Design review of a minibinder against a DUF2577 domain protein

A phenylalanine on a strand near the target's C terminus anchors the site considered here, offering its ring to nonpolar side chains from all three helices of a 64-residue minibinder. The target is a DUF2577 domain-containing protein from the Terrabacteria group, possibly just one domain of it. All structures are models, and each swap's effect on binding is computed, not measured.

Target sequence: MLKCIIKIETLPSTSPKVGEVISVAPLKVKWGEQIVITADKLVLPKLFTSGYKIPNRYQDTEGLMIDEYLEWKVDLRLGDRLILVPDEYLKIWYVFDVI

Starting binder: QSELAKNPLEQILVARRHMRIVLLGEGADEEEVEEFKRYALPIAKRFYKDNFGFDVPDSILFPQ

At the start, binder Met19, Leu23, Phe52, Ile60 and Leu61 surround that ring, target Phe96. Binder Pro8, Ile12 and Phe47 meet a second patch formed by target Ile54, Trp72 and Tyr52. Binder Arg16 makes a salt bridge with target Asp97, and binder Asn51 hydrogen-bonds to the backbone of target Lys46 and Leu47. Each variant is built on, and compared with, the best design so far, called the working design.

Pro57Phe, in the binder's third helix, improves predicted binding and is kept. Neither side chain holds a steady contact with the target. The pose shifts, taking binder Met19 off target Ile83 and binder Ile60 off target Val85. Removing proline may let the backbone settle differently, but the contacts do not explain the gain.

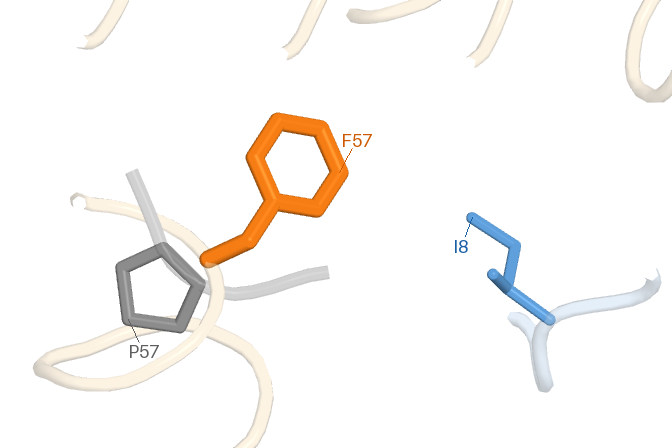
Binder swap Pro57Phe, with the old side chain in gray, the new one in orange and target Ile8 in blue. Dashes in these pictures mark polar contacts in a single prediction; the text counts only contacts that most of the models share.

Pro63Lys, in the binder's C-terminal loop, ranks higher and joins the working design. The pose moves again, yet position 63 has no lasting partner on the target just before or after the swap. A flexible, charged residue may suit an exposed tail, though no new contact accounts for the result.

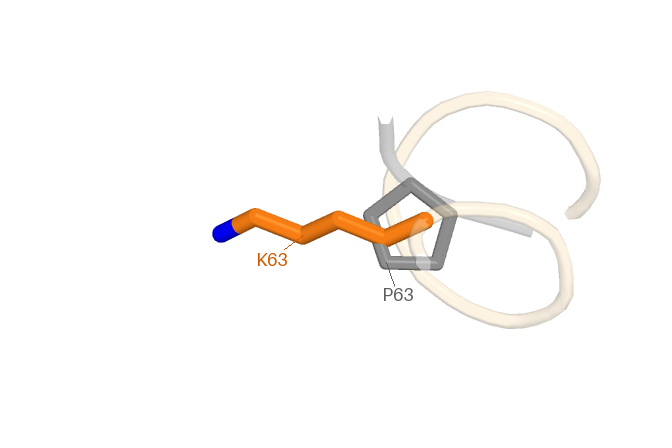
Binder swap Pro63Lys, with no target residue near enough to draw.

Phe54Trp, in the loop between the binder's second and third helices, is far inferior by the score. The phenylalanine rests against target Tyr94, whereas the tryptophan variant cannot be placed on the target with confidence. Both residues are aromatic, so the larger indole probably fits this spot poorly. Binder Phe54 stays.

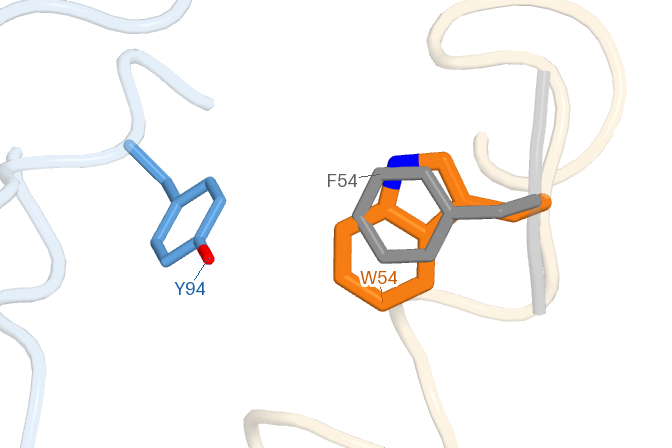
Binder swap Phe54Trp beside target Tyr94.

With Pro8Val/Leu41Tyr, predicted binding is improved, and both swaps carry forward. In the binder's first helix, valine keeps the contact that proline makes with target Ile54. In the second, tyrosine reaches target Leu2, where leucine has no steady partner. The pose shifts, and binder Ser2 now hydrogen-bonds to target Asn56 and lies against target Arg57. Valine restores a backbone NH and may help the N terminus settle along that strand, but the credit cannot be divided between the swaps.

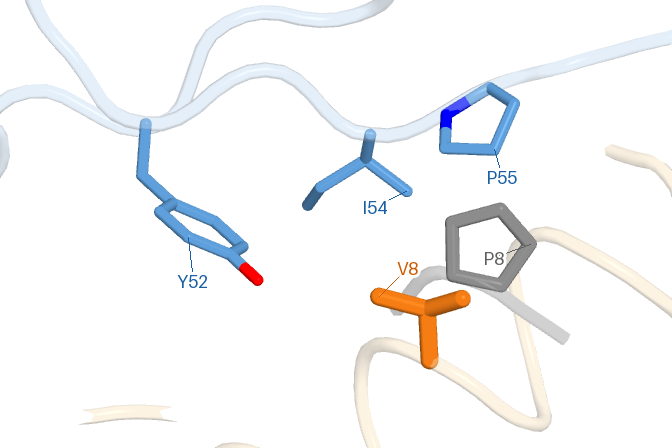
Binder swap Pro8Val with target Tyr52, Ile54 and Pro55.

Met19Val, in the binder's first helix, greatly reduces predicted binding and is dropped. Methionine lies against target Phe96; with valine, no reliable pose emerges. Valine is shorter, branches close to the backbone and is less comfortable in a helix, so it may fail to reach the ring or may disturb the packing around it.

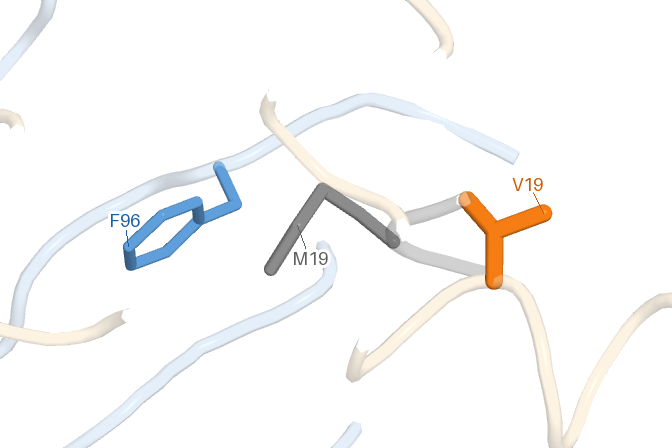
Binder swap Met19Val, laid onto the earlier design's pose, with target Phe96.

Ala28Tyr, in the loop after the binder's first helix, ranks far lower and is set aside. Alanine has no steady target contact to lose, yet the variant's placement becomes uncertain. A bulky ring might upset the turn between helices, but the interface itself offers no explanation.

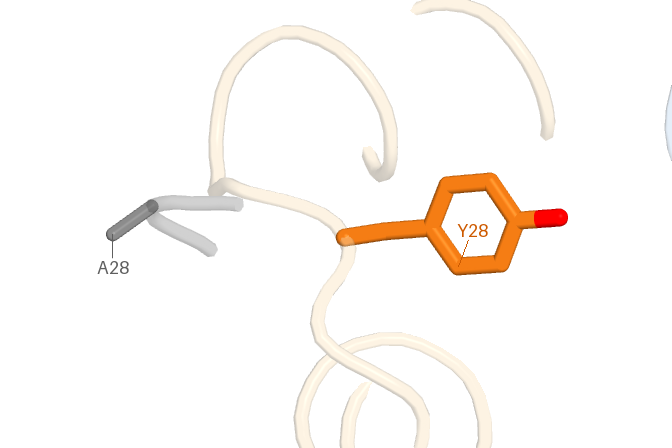
Binder swap Ala28Tyr on the earlier design's pose, with no target residue close enough to show.

Met19Val/Lys37Leu is far inferior by the score, and neither swap is kept. In the working design, binder Met19 touches target Phe96, while binder Lys37, in the second helix, has no stable partner. The variant has no dependable pose. Met19Val alone already causes a large drop, so this pair says little about position 37.

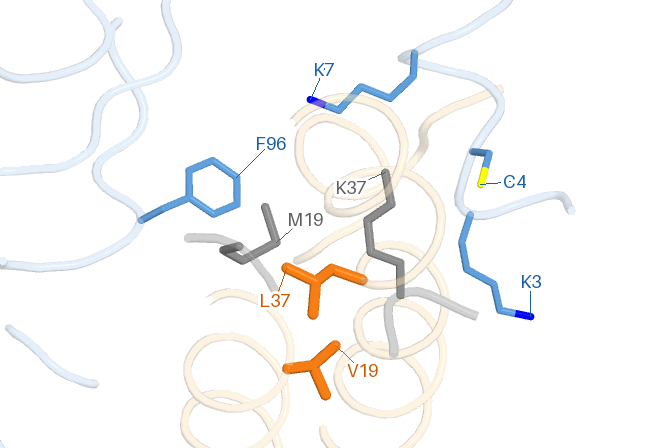
Binder swaps Met19Val/Lys37Leu on the earlier design's pose, with target Lys3, Cys4, Lys7 and Phe96.

Arg16Ser/Lys37Leu sharply reduces predicted binding and is discarded. Binder Arg16, on the first helix, packs and pairs its charge with target Asp97. Serine is short and neutral and cannot make that salt bridge. This could be why the variant finds no convincing pose, although the leucine could equally be responsible.

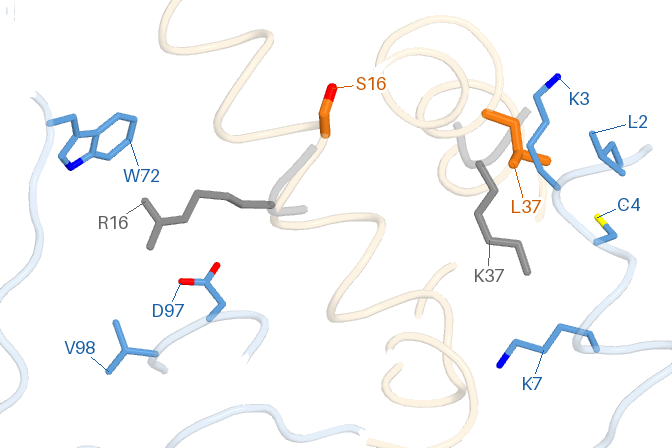
Binder swaps Arg16Ser/Lys37Leu on the earlier design's pose, with target residues including Lys3, Lys7, Trp72 and Asp97.

Ile12His/Arg38Trp ranks lower, leaving the working design as it is. Binder Ile12, in the first helix, sits among target Tyr52, Ile54 and Trp72, and histidine retains only Trp72. The tryptophan on the second helix gains a contact with target Ile5 that arginine lacks, while binder Asn51 loses a hydrogen bond to the backbone of target Lys46. A polar ring in a nonpolar patch is a plausible cause, though neither swap is tested alone.

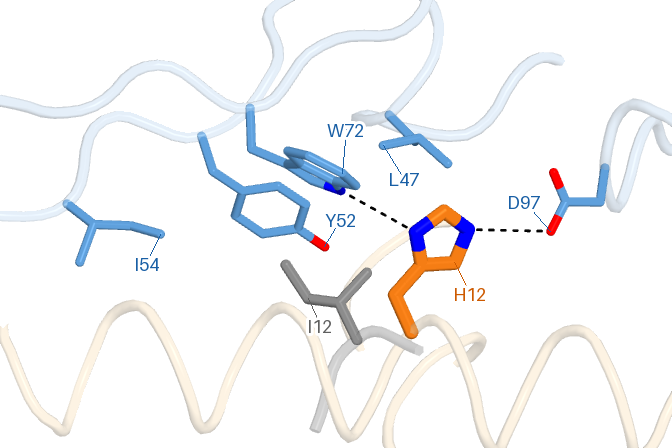
Binder swap Ile12His with target Leu47, Tyr52, Ile54, Trp72 and Asp97.

Val8Pro/Lys63Pro, which restores two starting prolines, is inferior by the score and is not adopted. Position 8 still touches target Ile54, but binder Ser2 loses its hold on target Asn56 and Arg57. Those contacts arrive and leave with valine, suggesting that it helps position the N terminus. Binder Lys63 by now forms a salt bridge with target Glu88, which proline also removes. Either loss could matter.

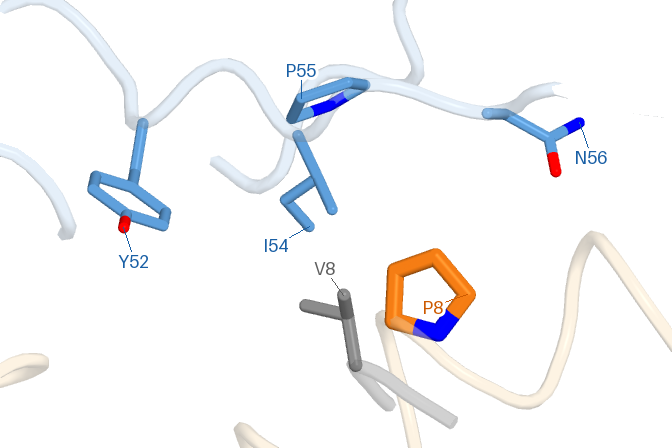
Binder swap Val8Pro with target Tyr52, Ile54, Pro55 and Asn56.

Predicted binding is reduced with Arg20Gln/Asn51His, so both are left out. Binder Arg20, in the first helix, hydrogen-bonds to the backbone of target Val98, whereas glutamine only grazes target Ile83 and Asp97. At position 51, in the second helix, histidine keeps the backbone-to-backbone bond with target Lys46 and rests on target Pro45 and Leu47, but lacks asparagine's side-chain hydrogen bonds and its contact with target Tyr52. Binder Ser2, Leu9 and Leu24 also lose packing. The missing bonds to the target backbone may underlie the decline.

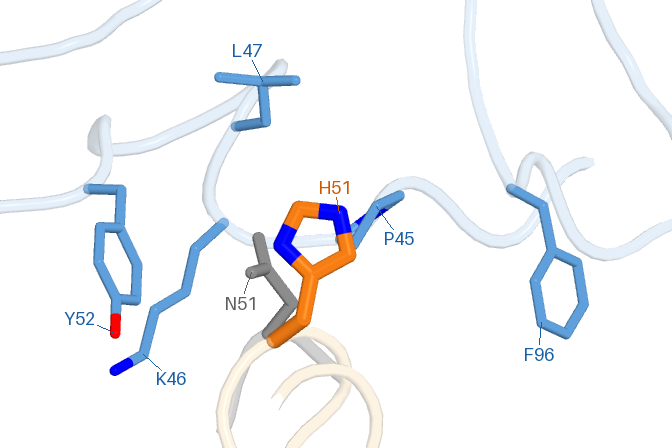
Binder swap Asn51His with target Pro45, Lys46, Leu47, Tyr52 and Phe96.

Lys6Glu/Leu13Arg, both in the binder's first helix, is superior by the score and becomes the working design. Binder Leu13 merely brushes target Trp72, and neither new residue contacts the target steadily. Binder Phe47 gains packing against target Trp72, while binder Leu9, Leu24 and Phe52 lose target Trp72, Ile99 and Leu44, respectively. Arginine may suit a largely exposed position better than leucine, but these mixed changes give no clear reason for the gain.

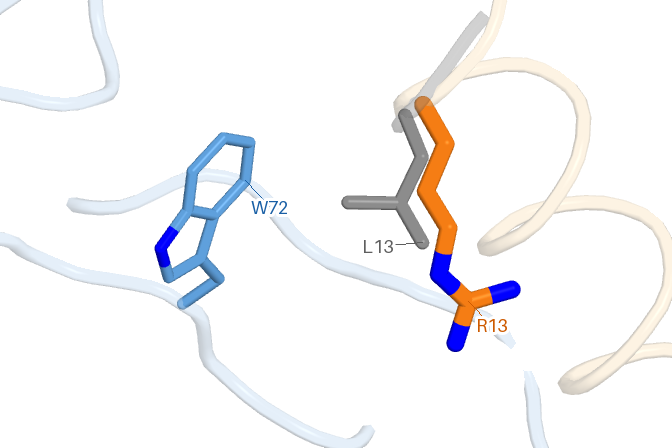
Binder swap Leu13Arg near target Trp72.

Lys37Leu on its own ranks far lower and is rejected. The lysine has no persistent target contact, yet without it the binder cannot be docked reliably. The contacts do not explain this; the charge may support the binder's fold, or an exposed leucine may encourage competing poses. Since this swap suffices for a large drop here, the earlier Arg16Ser/Lys37Leu result cannot be pinned on serine.

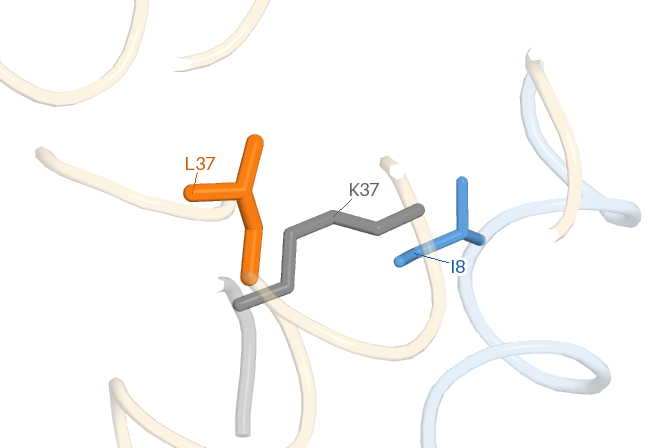
Binder swap Lys37Leu, laid onto the earlier design's pose, with target Ile8.

For Arg16Ser/Ile60Phe, predicted binding is greatly reduced, and the working design stands. Binder Arg16 lies on target Trp72 and pairs with target Asp97, while binder Ile60, in the third helix, meets target Tyr94. The variant has no trustworthy pose. Losing the salt bridge, crowding the tyrosine with a larger ring, or both could be responsible.

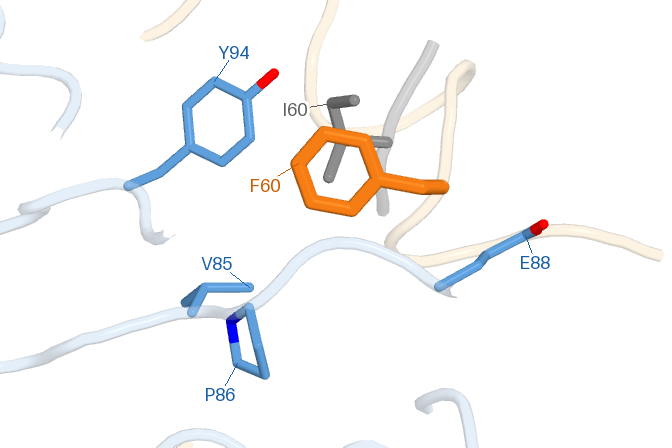
Binder swap Ile60Phe with target Val85, Pro86, Glu88 and Tyr94.

Asn51Trp leaves predicted binding essentially unchanged, so asparagine stays. Tryptophan preserves the backbone-to-backbone bond with target Lys46 and the contact with target Tyr52. It gives up target Pro45 and the side-chain hydrogen bonds, but reaches target Trp72. Binder Tyr48 gains a hydrogen bond to the backbone of target Phe96, while binder Ile12, Phe47 and Asp50 lose contacts with target Ile54, Trp72 and Lys46, respectively. The gains appear to roughly offset the losses.

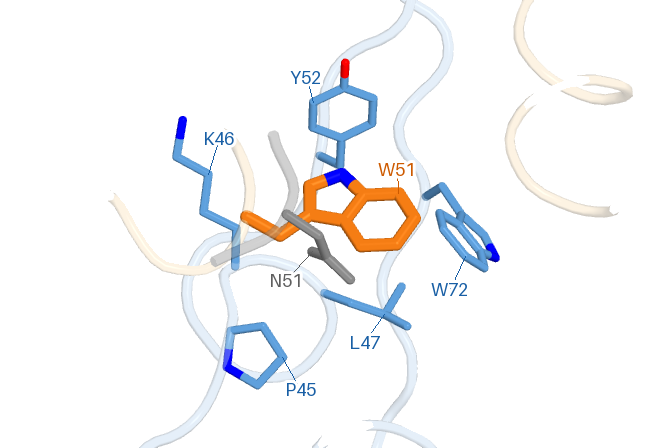
Binder swap Asn51Trp with target Pro45, Lys46, Leu47, Tyr52 and Trp72.

Gln11Thr/Lys37Leu, in the binder's first and second helices, is far inferior by the score and is dropped. Neither position engages the target steadily before or after. Binder Phe47 loses target Trp72, which seems too little to explain such a fall. Lys37Leu is the likely cause, given its effect alone.

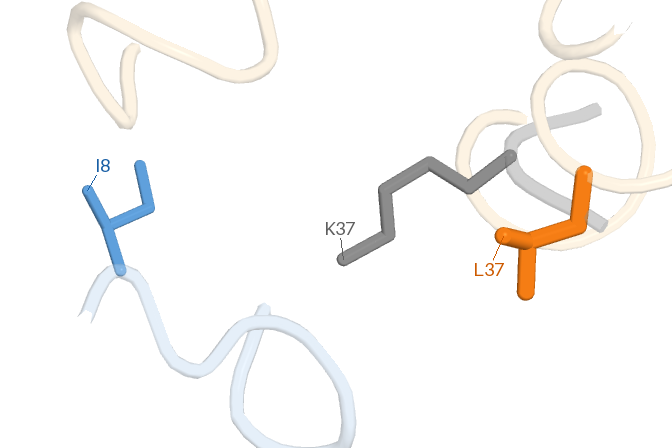
Binder swap Lys37Leu near target Ile8.

Lys37Leu/Ile60Phe ranks far below the working design and is not retained. With no credible pose, it is unclear whether phenylalanine could keep isoleucine's contact with target Tyr94. Lys37Leu could account for the whole decline, leaving the effect of Ile60Phe unresolved.

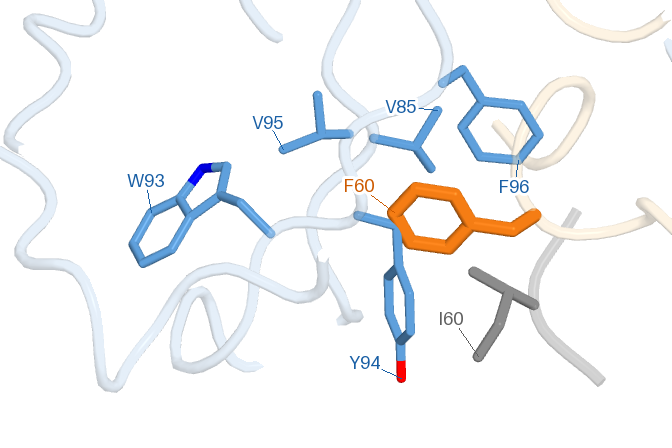
Binder swap Ile60Phe on the earlier design's pose, with target Val85, Trp93, Tyr94, Val95 and Phe96.

Val14Ile/Lys37Leu strongly reduces predicted binding and is also left out. Binder Val14, in the first helix, has no regular contact with the target, nor does binder Lys37, and the variant's pose is uncertain. The modest enlargement at position 14 does not rescue Lys37Leu, and its own effect is unknown.

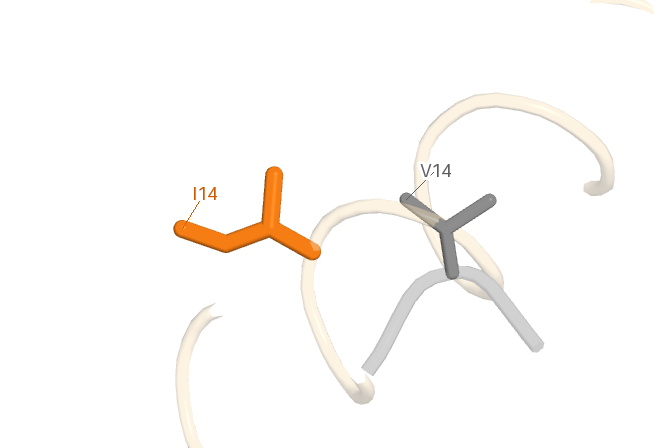
Binder swap Val14Ile on the earlier design's pose, with no target residue close enough to draw.

The best design overall carries Lys6Glu/Pro8Val/Leu13Arg/Leu41Tyr/Pro57Phe/Pro63Lys. It ranks far higher than the start, and its interface is predicted with confidence.

Final binder: QSELAENVLEQIRVARRHMRIVLLGEGADEEEVEEFKRYAYPIAKRFYKDNFGFDVFDSILFKQ

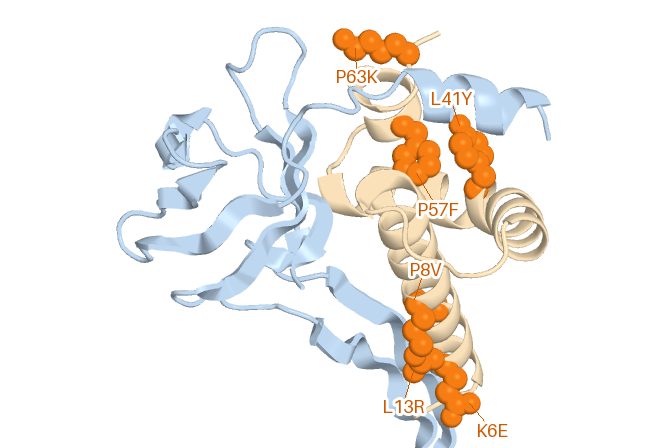
The final complex, with the target in pale blue, the binder in pale orange and side chains that differ from the start as orange spheres.

The predictions favor a binder that covers both nonpolar patches. Binder Met19, Leu23, Tyr48, Phe52, Val56 and Leu61 enclose target Phe96, with binder Phe54 and Ile60 on nearby target Tyr94. Shape appears to count: position 19 prefers long, flexible methionine to valine, and position 54 prefers phenylalanine to tryptophan. Target Tyr52, Ile54 and Trp72 are covered by nonpolar side chains at binder positions 8, 9, 12 and 47.

Around these patches, the favored design pairs binder Arg16 and Lys63 with acidic target Asp97 and Glu88, and hydrogen-bonds binder Ser2 to target Asn56 and Arg57, although no variant isolates the worth of those contacts. Binder position 51 keeps its backbone bond to target Lys46 with every residue tried there, and does about equally well with a hydrogen-bonding asparagine or a packing tryptophan.

The predictions also favor phenylalanine at binder position 57 and lysine at 63 over proline. Ile12His, Arg16Ser, Arg20Gln, Asn51His and Ile60Phe deserve caution, though they rank lower only in pairs. The clearest swaps to avoid are Met19Val and Phe54Trp at the interface, along with Ala28Tyr and Lys37Leu, which greatly reduce predicted binding even though the residues they replace make no steady contact with the target.